# Changes to a minibinder against Streptomyces holo-[acyl-carrier-protein] synthase

A tryptophan, flanked in sequence by arginines, marked the binding site on Streptomyces holo-[acyl-carrier-protein] synthase, along with other aromatic residues and a loop bearing two leucines. The starting binder was a three-helix protein of 66 residues. Every structure and binding outcome described here was computed rather than measured.

Target sequence: MTSGRPVGVGLDVLDRDELKRLVTRGWFLRYCYAPEEIEQARALQGVRRLEYLAGRFAAKEAVLKALGRGLLQGVAPRNIRVERAADGSPRVELRGEAARVASRRTVRVSITHKKTVVAAAALLVQPE

Starting binder: MSEFEEMIEDFIEFIKMAGFDPDDPELIEKLLEKFLEEVNKTNPGDKEMKEIIEKLKEEYEEKKKQ

In the starting model, the binder's first helix set Phe14 among hydrophobic target residues and faced the target's Arg21 and Arg25 with acidic side chains. The second helix lay against target Tyr31 and Leu72, and the third against target Trp27 and Arg30.

## Candidate 1: F35H

F35H, in the second helix, gave a predicted gain and became the running best. Histidine kept the phenylalanine's contacts with target Tyr31 and Leu72 but no longer reached Trp27, which binder Glu48 now touched. A smaller, more polar ring may have fitted this spot better.

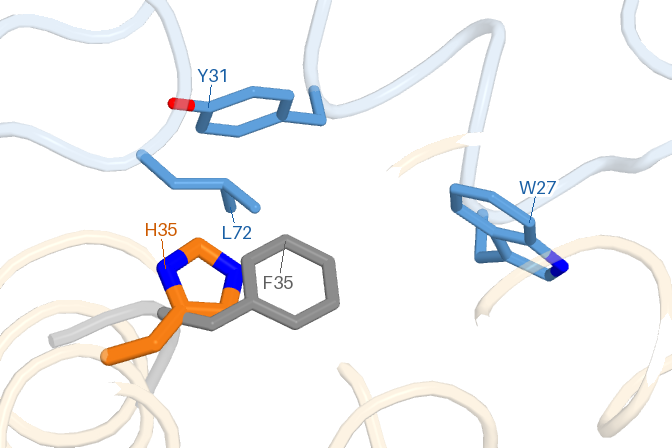
F35H beside target Trp27, Tyr31 and Leu72, with the old side chain gray, the new one orange and the target's residues blue. In every panel, a dashed line is a polar contact in that particular model; the discussion ignores those that don't recur across predictions.

## Candidate 2: M17I

M17I, in the first helix, caused a large predicted loss. Methionine had reached target Leu19, Leu22 and Phe57, whereas isoleucine met only Phe57. The shorter, branched side chain probably could not span this hydrophobic patch.

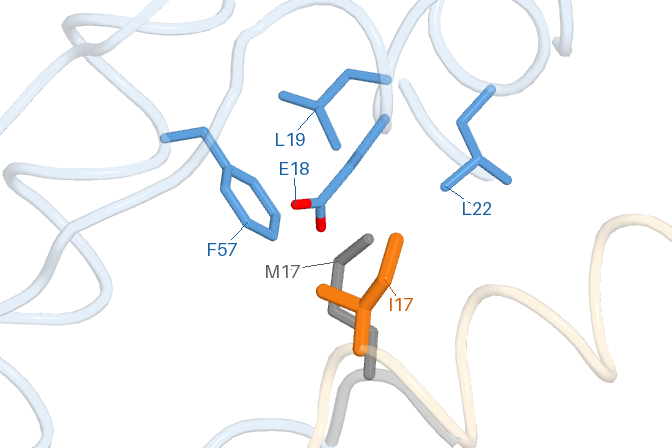
M17I with target Glu18, Leu19, Leu22 and Phe57.

## Candidate 3: E38H

A predicted loss followed E38H in the second helix. Glutamate had rested against target Gly74, while histidine only grazed Tyr31, Gly74 and Ala76, suggesting a looser fit to the target's loop in this design.

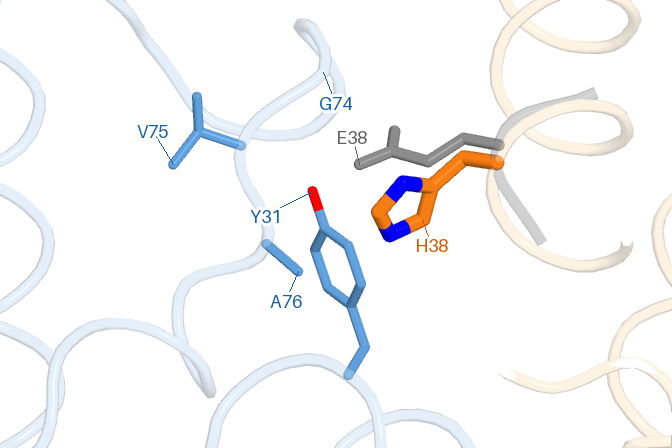
E38H near target Tyr31, Gly74, Val75 and Ala76.

## Candidate 4: M7E/I12L/H35F/T42V

M7E/I12L/H35F/T42V came out as a predicted loss. Binder Glu7 added a salt bridge to target Arg25 and a hydrogen bond to Trp27, and binder Val42 reached target Ala76. The restored Phe35 kept histidine's partners, and binder position 12 stayed off the interface. However, binder Glu6 lost its salt bridge, Phe14 its contact with target Phe57, and Glu48 its hydrogen bond to the target's backbone. These losses may have outweighed the additions.

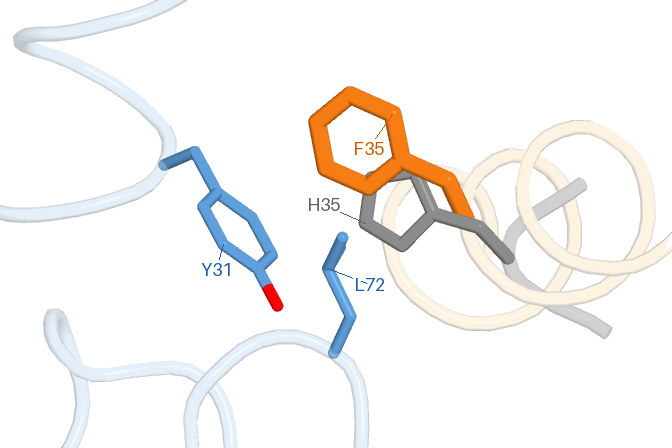
H35F against target Tyr31 and Leu72.

## Candidate 5: E6R/E48K

The charge reversals E6R/E48K produced a large predicted loss. Binder Glu6, in the first helix, had paired with target Arg25, and Glu48, in the third, with target Arg30. The candidate could not be placed reliably, plausibly because the arginines repelled its new positive charges.

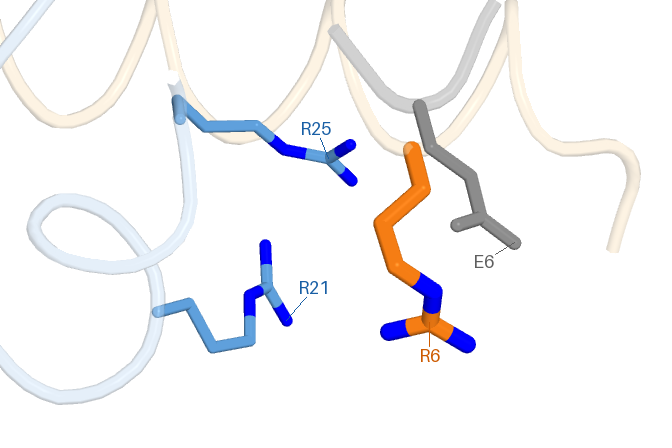
E6R with target Arg21 and Arg25.

## Candidate 6: F14L/L31F/N43R/E48Q

With F14L/L31F/N43R/E48Q, the predicted loss was large and the binding geometry uncertain. Binder Phe14 had occupied the hydrophobic center of the site, and Leu31 had touched target Leu72. Near target Arg30, the other changes added a positive charge and removed a negative one. That may have been unfavorable, but no single change was isolated.

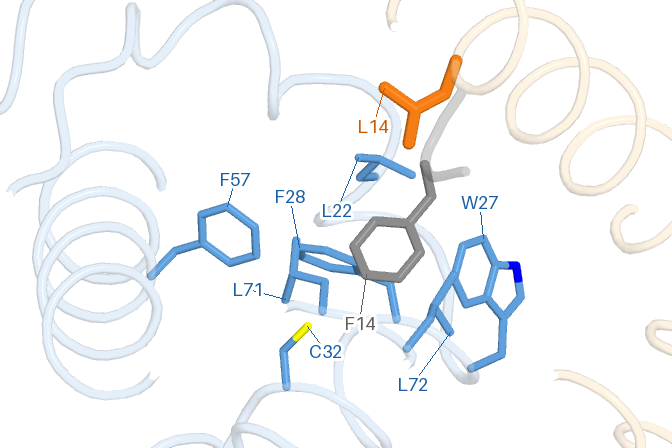
F14L, with the candidate laid onto the earlier design's pose, among target residues including Leu22, Trp27, Phe28 and Phe57.

## Candidate 7: E6K/M7L/H35L/M49L

E6K/M7L/H35L/M49L led to a large predicted loss. The new leucines, one in each helix, kept their predecessors' partners, and Leu49 added target Tyr31. Binder Lys6, however, only brushed target Arg21 and Arg25. Losing the Glu6 salt bridge was a plausible cause, though the leucines could also have contributed.

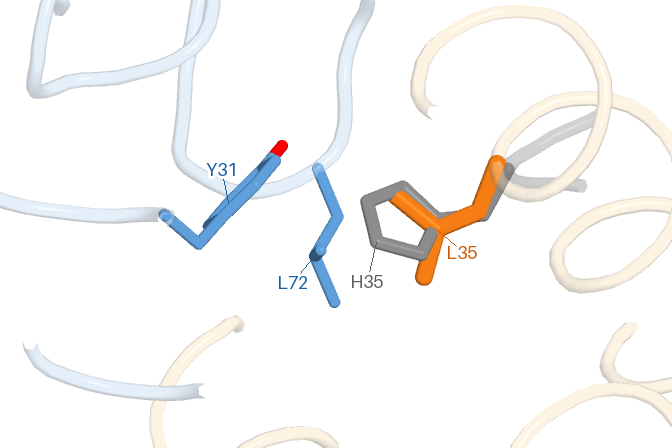
H35L beside target Tyr31 and Leu72.

## Candidate 8: E3L

E3L, early in the first helix, registered a predicted loss. Glutamate had formed a salt bridge with target Arg25, which leucine scarcely reached. Binder Glu48 also stopped packing against target Trp27. The missing charge pair was the simplest explanation.

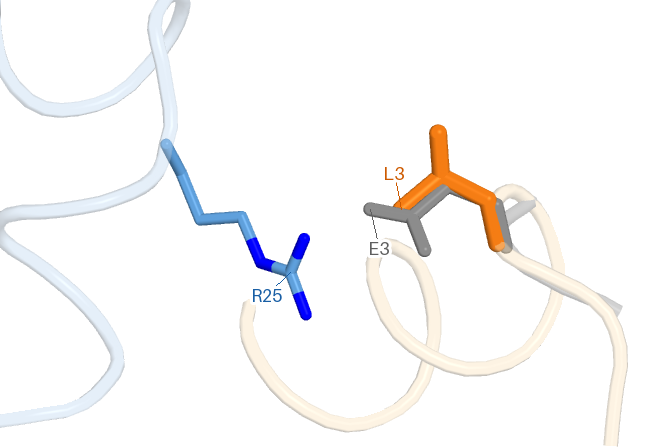
E3L next to target Arg25.

## Candidate 9: M7L

On its own, M7L gave a predicted loss. Both side chains lay against target Arg25 from the first helix, so the contacts did not explain the difference.

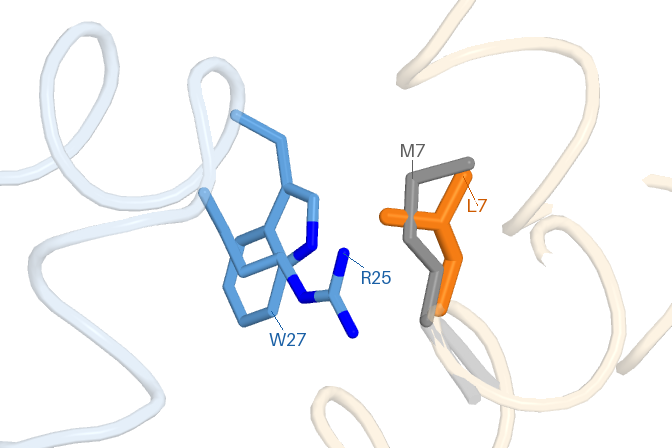
M7L with target Arg25 and Trp27.

## Candidate 10: D10F/F20Y

A large predicted loss accompanied D10F/F20Y, and no dependable binding geometry emerged. In the first helix, Asp10 had formed salt bridges with target Arg21 and Arg25, while the binder's loop residue Phe20 had only skimmed the target. Removing the acid seemed the likelier cause.

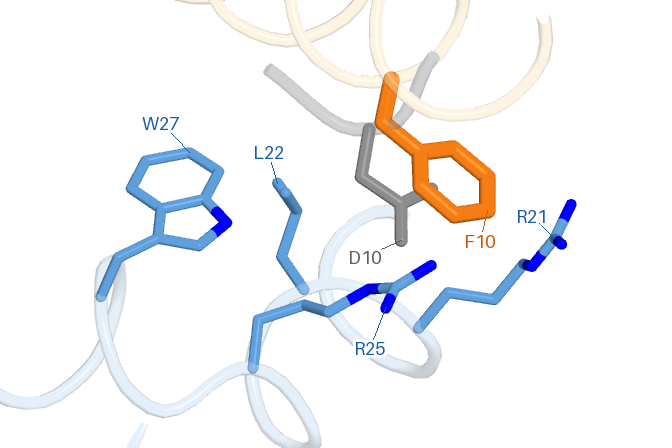
D10F among target Arg21, Leu22, Arg25 and Trp27.

## Candidate 11: F14L/M49Y

F14L/M49Y yielded a predicted gain and joined F35H in the running best. Binder Leu14 kept target Phe28, Tyr31 and Leu72 but gave up the rest of phenylalanine's broad footprint. In the third helix, Tyr49 touched target Tyr31 as well as Trp27, methionine's partner. Elsewhere, binder Glu9 paired with target Arg21, binder Ala18 and Phe20 gained contacts with the target's loop, and binder Glu48 let go of target Trp27.

Aromatic packing and a resettled interface may have compensated for the smaller residue at position 14. F14L had also appeared in candidate 6, so it could not be called beneficial by itself.

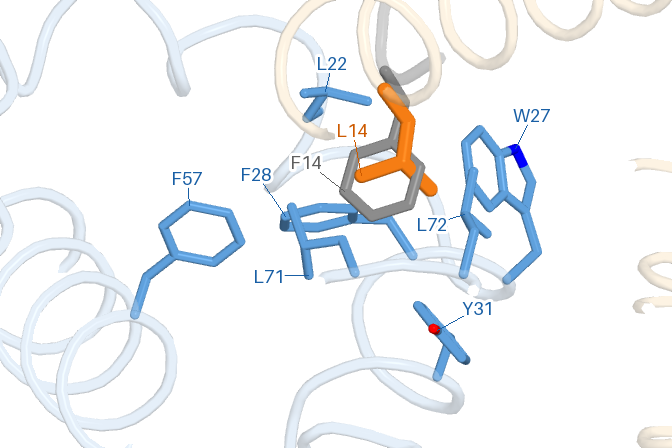
F14L amid target residues including Trp27, Phe28, Tyr31 and Leu72.

## Candidate 12: M7Y

M7Y brought a large predicted loss. Tyrosine touched target Arg25 and Trp27, as methionine did in the running best, but binder Glu3 lost its salt bridge and Ala18 its contact with target Leu72. The bulkier ring may have shifted the first helix in this setting.

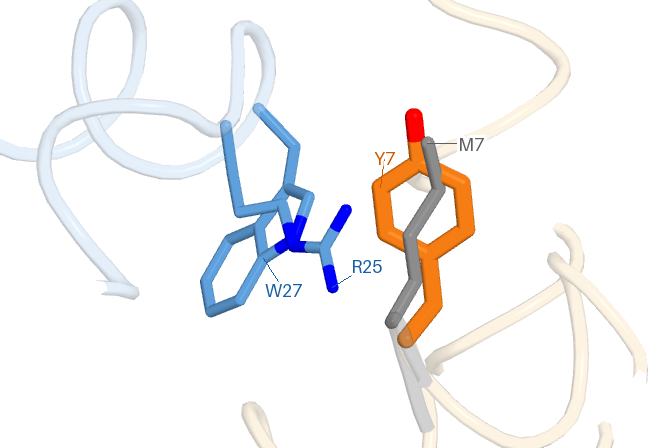
M7Y against target Arg25 and Trp27.

## Candidate 13: K64A

K64A left the prediction essentially unchanged and was not kept. Neither side chain, near the end of the third helix, made lasting contact with the target.

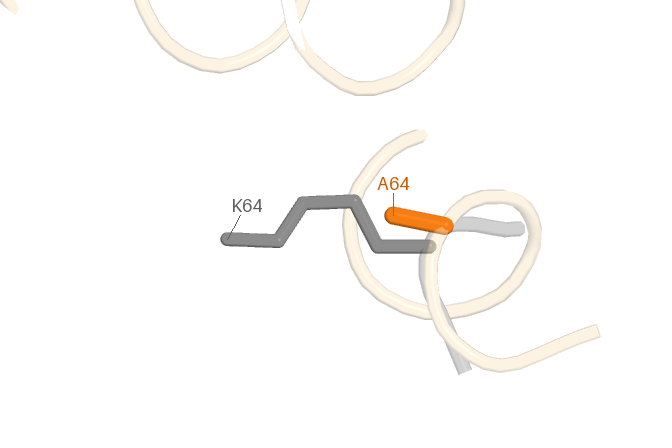
K64A, with no target residue close enough to be drawn.

## Candidate 14: M7L/H35M

For M7L/H35M, the result was a large predicted loss. Binder Met7 had lain against target Arg25 and Trp27, and His35 against target Tyr31 and Leu72. The new complex was too uncertain for its contacts to be read. M7L had already been unfavorable alone, so the role of Met35 remained unclear.

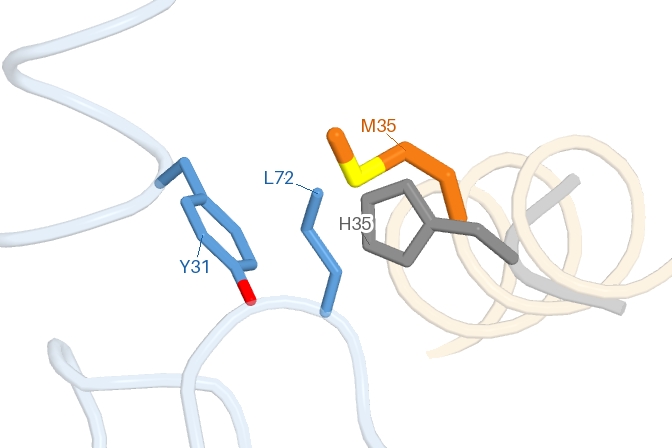
H35M near target Tyr31 and Leu72, with the candidate superimposed on the earlier design's pose.

## Candidate 15: L31Q/D46N

L31Q/D46N incurred a large predicted loss and left the binder without a reliable placement. Leu31, in its second helix, had touched target Leu72, and Asp46, in the following loop, had paired with target Arg30. Making the first polar or the second neutral could each have contributed.

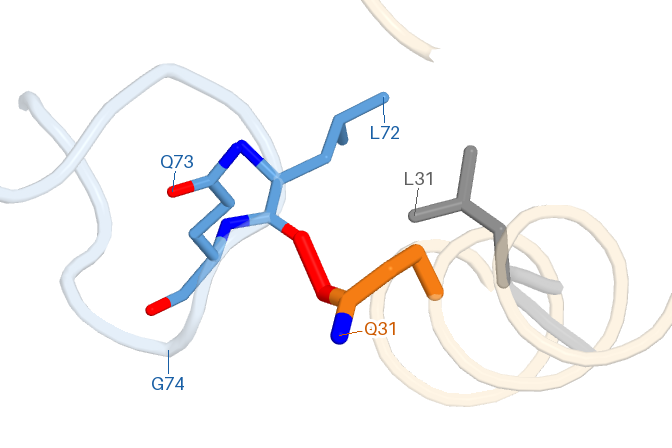
L31Q beside target Leu72, Gln73 and Gly74.

## Candidate 16: F4M/M7Y/E38H/E59K

F4M/M7Y/E38H/E59K produced a predicted gain and became the running best. Binder Tyr7 kept target Arg25 and Trp27, while His38 rested on target Gly74 without glutamate's hydrogen bond to the backbone. Binder positions 4 and 59 had no persistent target contact before or after. Binder Asp10 gained contact with target Trp27, and Glu3 lost its salt bridge.

M7Y and E38H had each given a predicted loss alone, the latter in an earlier design. Their effects apparently depended on the surrounding sequence, in a way the contacts did not explain.

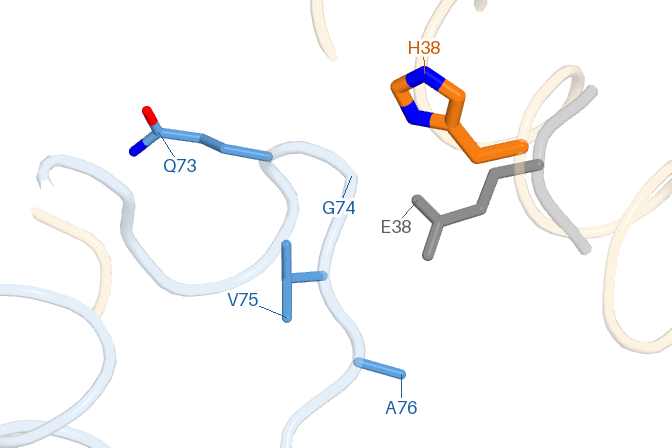
E38H alongside target Gln73, Gly74, Val75 and Ala76.

## Candidate 17: L14N/F20L/T42K/N43D

L14N/F20L/T42K/N43D ended in a large predicted loss, with no trustworthy model of the complex. Binder Leu14 had touched target Tyr31, and Phe20 target Gln73, while binder positions 42 and 43 had made little or no contact. A polar asparagine facing the hydrophobic center was a likely, though unisolated, cause.

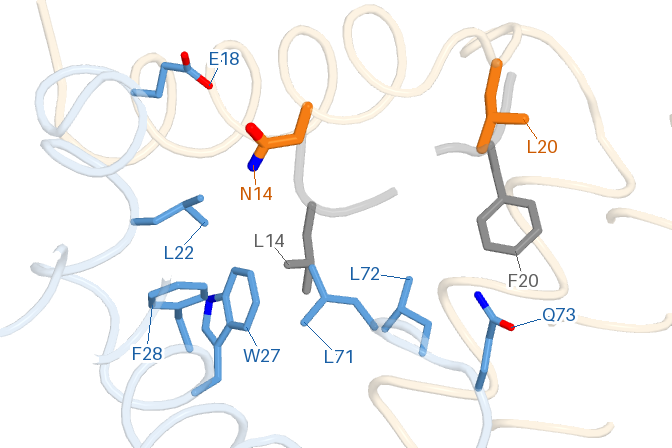
L14N/F20L, with the candidate laid onto the earlier design's pose, near target residues including Trp27, Phe28, Leu72 and Gln73.

## The final design: F4M/M7Y/F14L/F35H/E38H/M49Y/E59K

Candidate 16 was the best overall, with a large predicted gain over the start and a confidently modelled interface.

Final binder: MSEMEEYIEDFIELIKMAGFDPDDPELIEKLLEKHLEHVNKTNPGDKEYKEIIEKLKEKYEEKKKQ

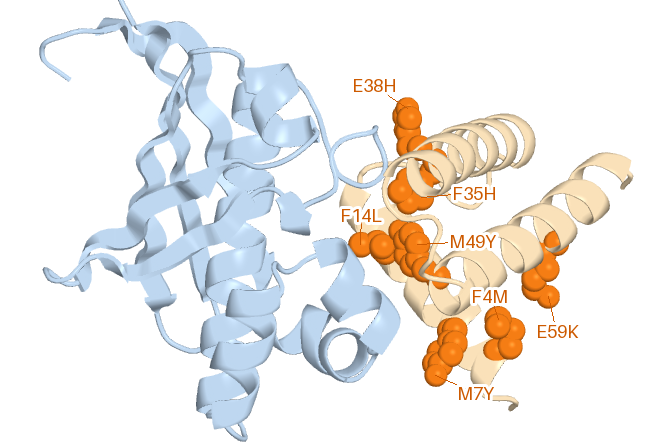
The whole final complex, with the target pale blue, the binder pale orange and side chains that differ from the start as orange spheres.

## What the target wanted from a binder

The predictions favored a hydrophobic center bordered by acids. Binder Glu6, Glu9 and Asp10 paired with target Arg21 and Arg25, and binder Asp46 and Glu48 with target Arg30. Every candidate that removed an acid at position 6, 10, 46 or 48 showed a large predicted loss, although each carried other changes too.

Around target Trp27, Tyr31 and Leu72, the favored binder offered Phe11, Leu31, Ile52 and a hydrophobic residue at position 14, where leucine worked together with Tyr49. Single changes supported histidine over phenylalanine at binder position 35, and methionine over isoleucine at 17. Binder Tyr7 and His38 were favored only in combination with Met4 and Lys59.

The predictions argued against positive charges facing the target's arginines, against leucine at binder position 7 and, less directly, against polar side chains at binder positions 14 and 31.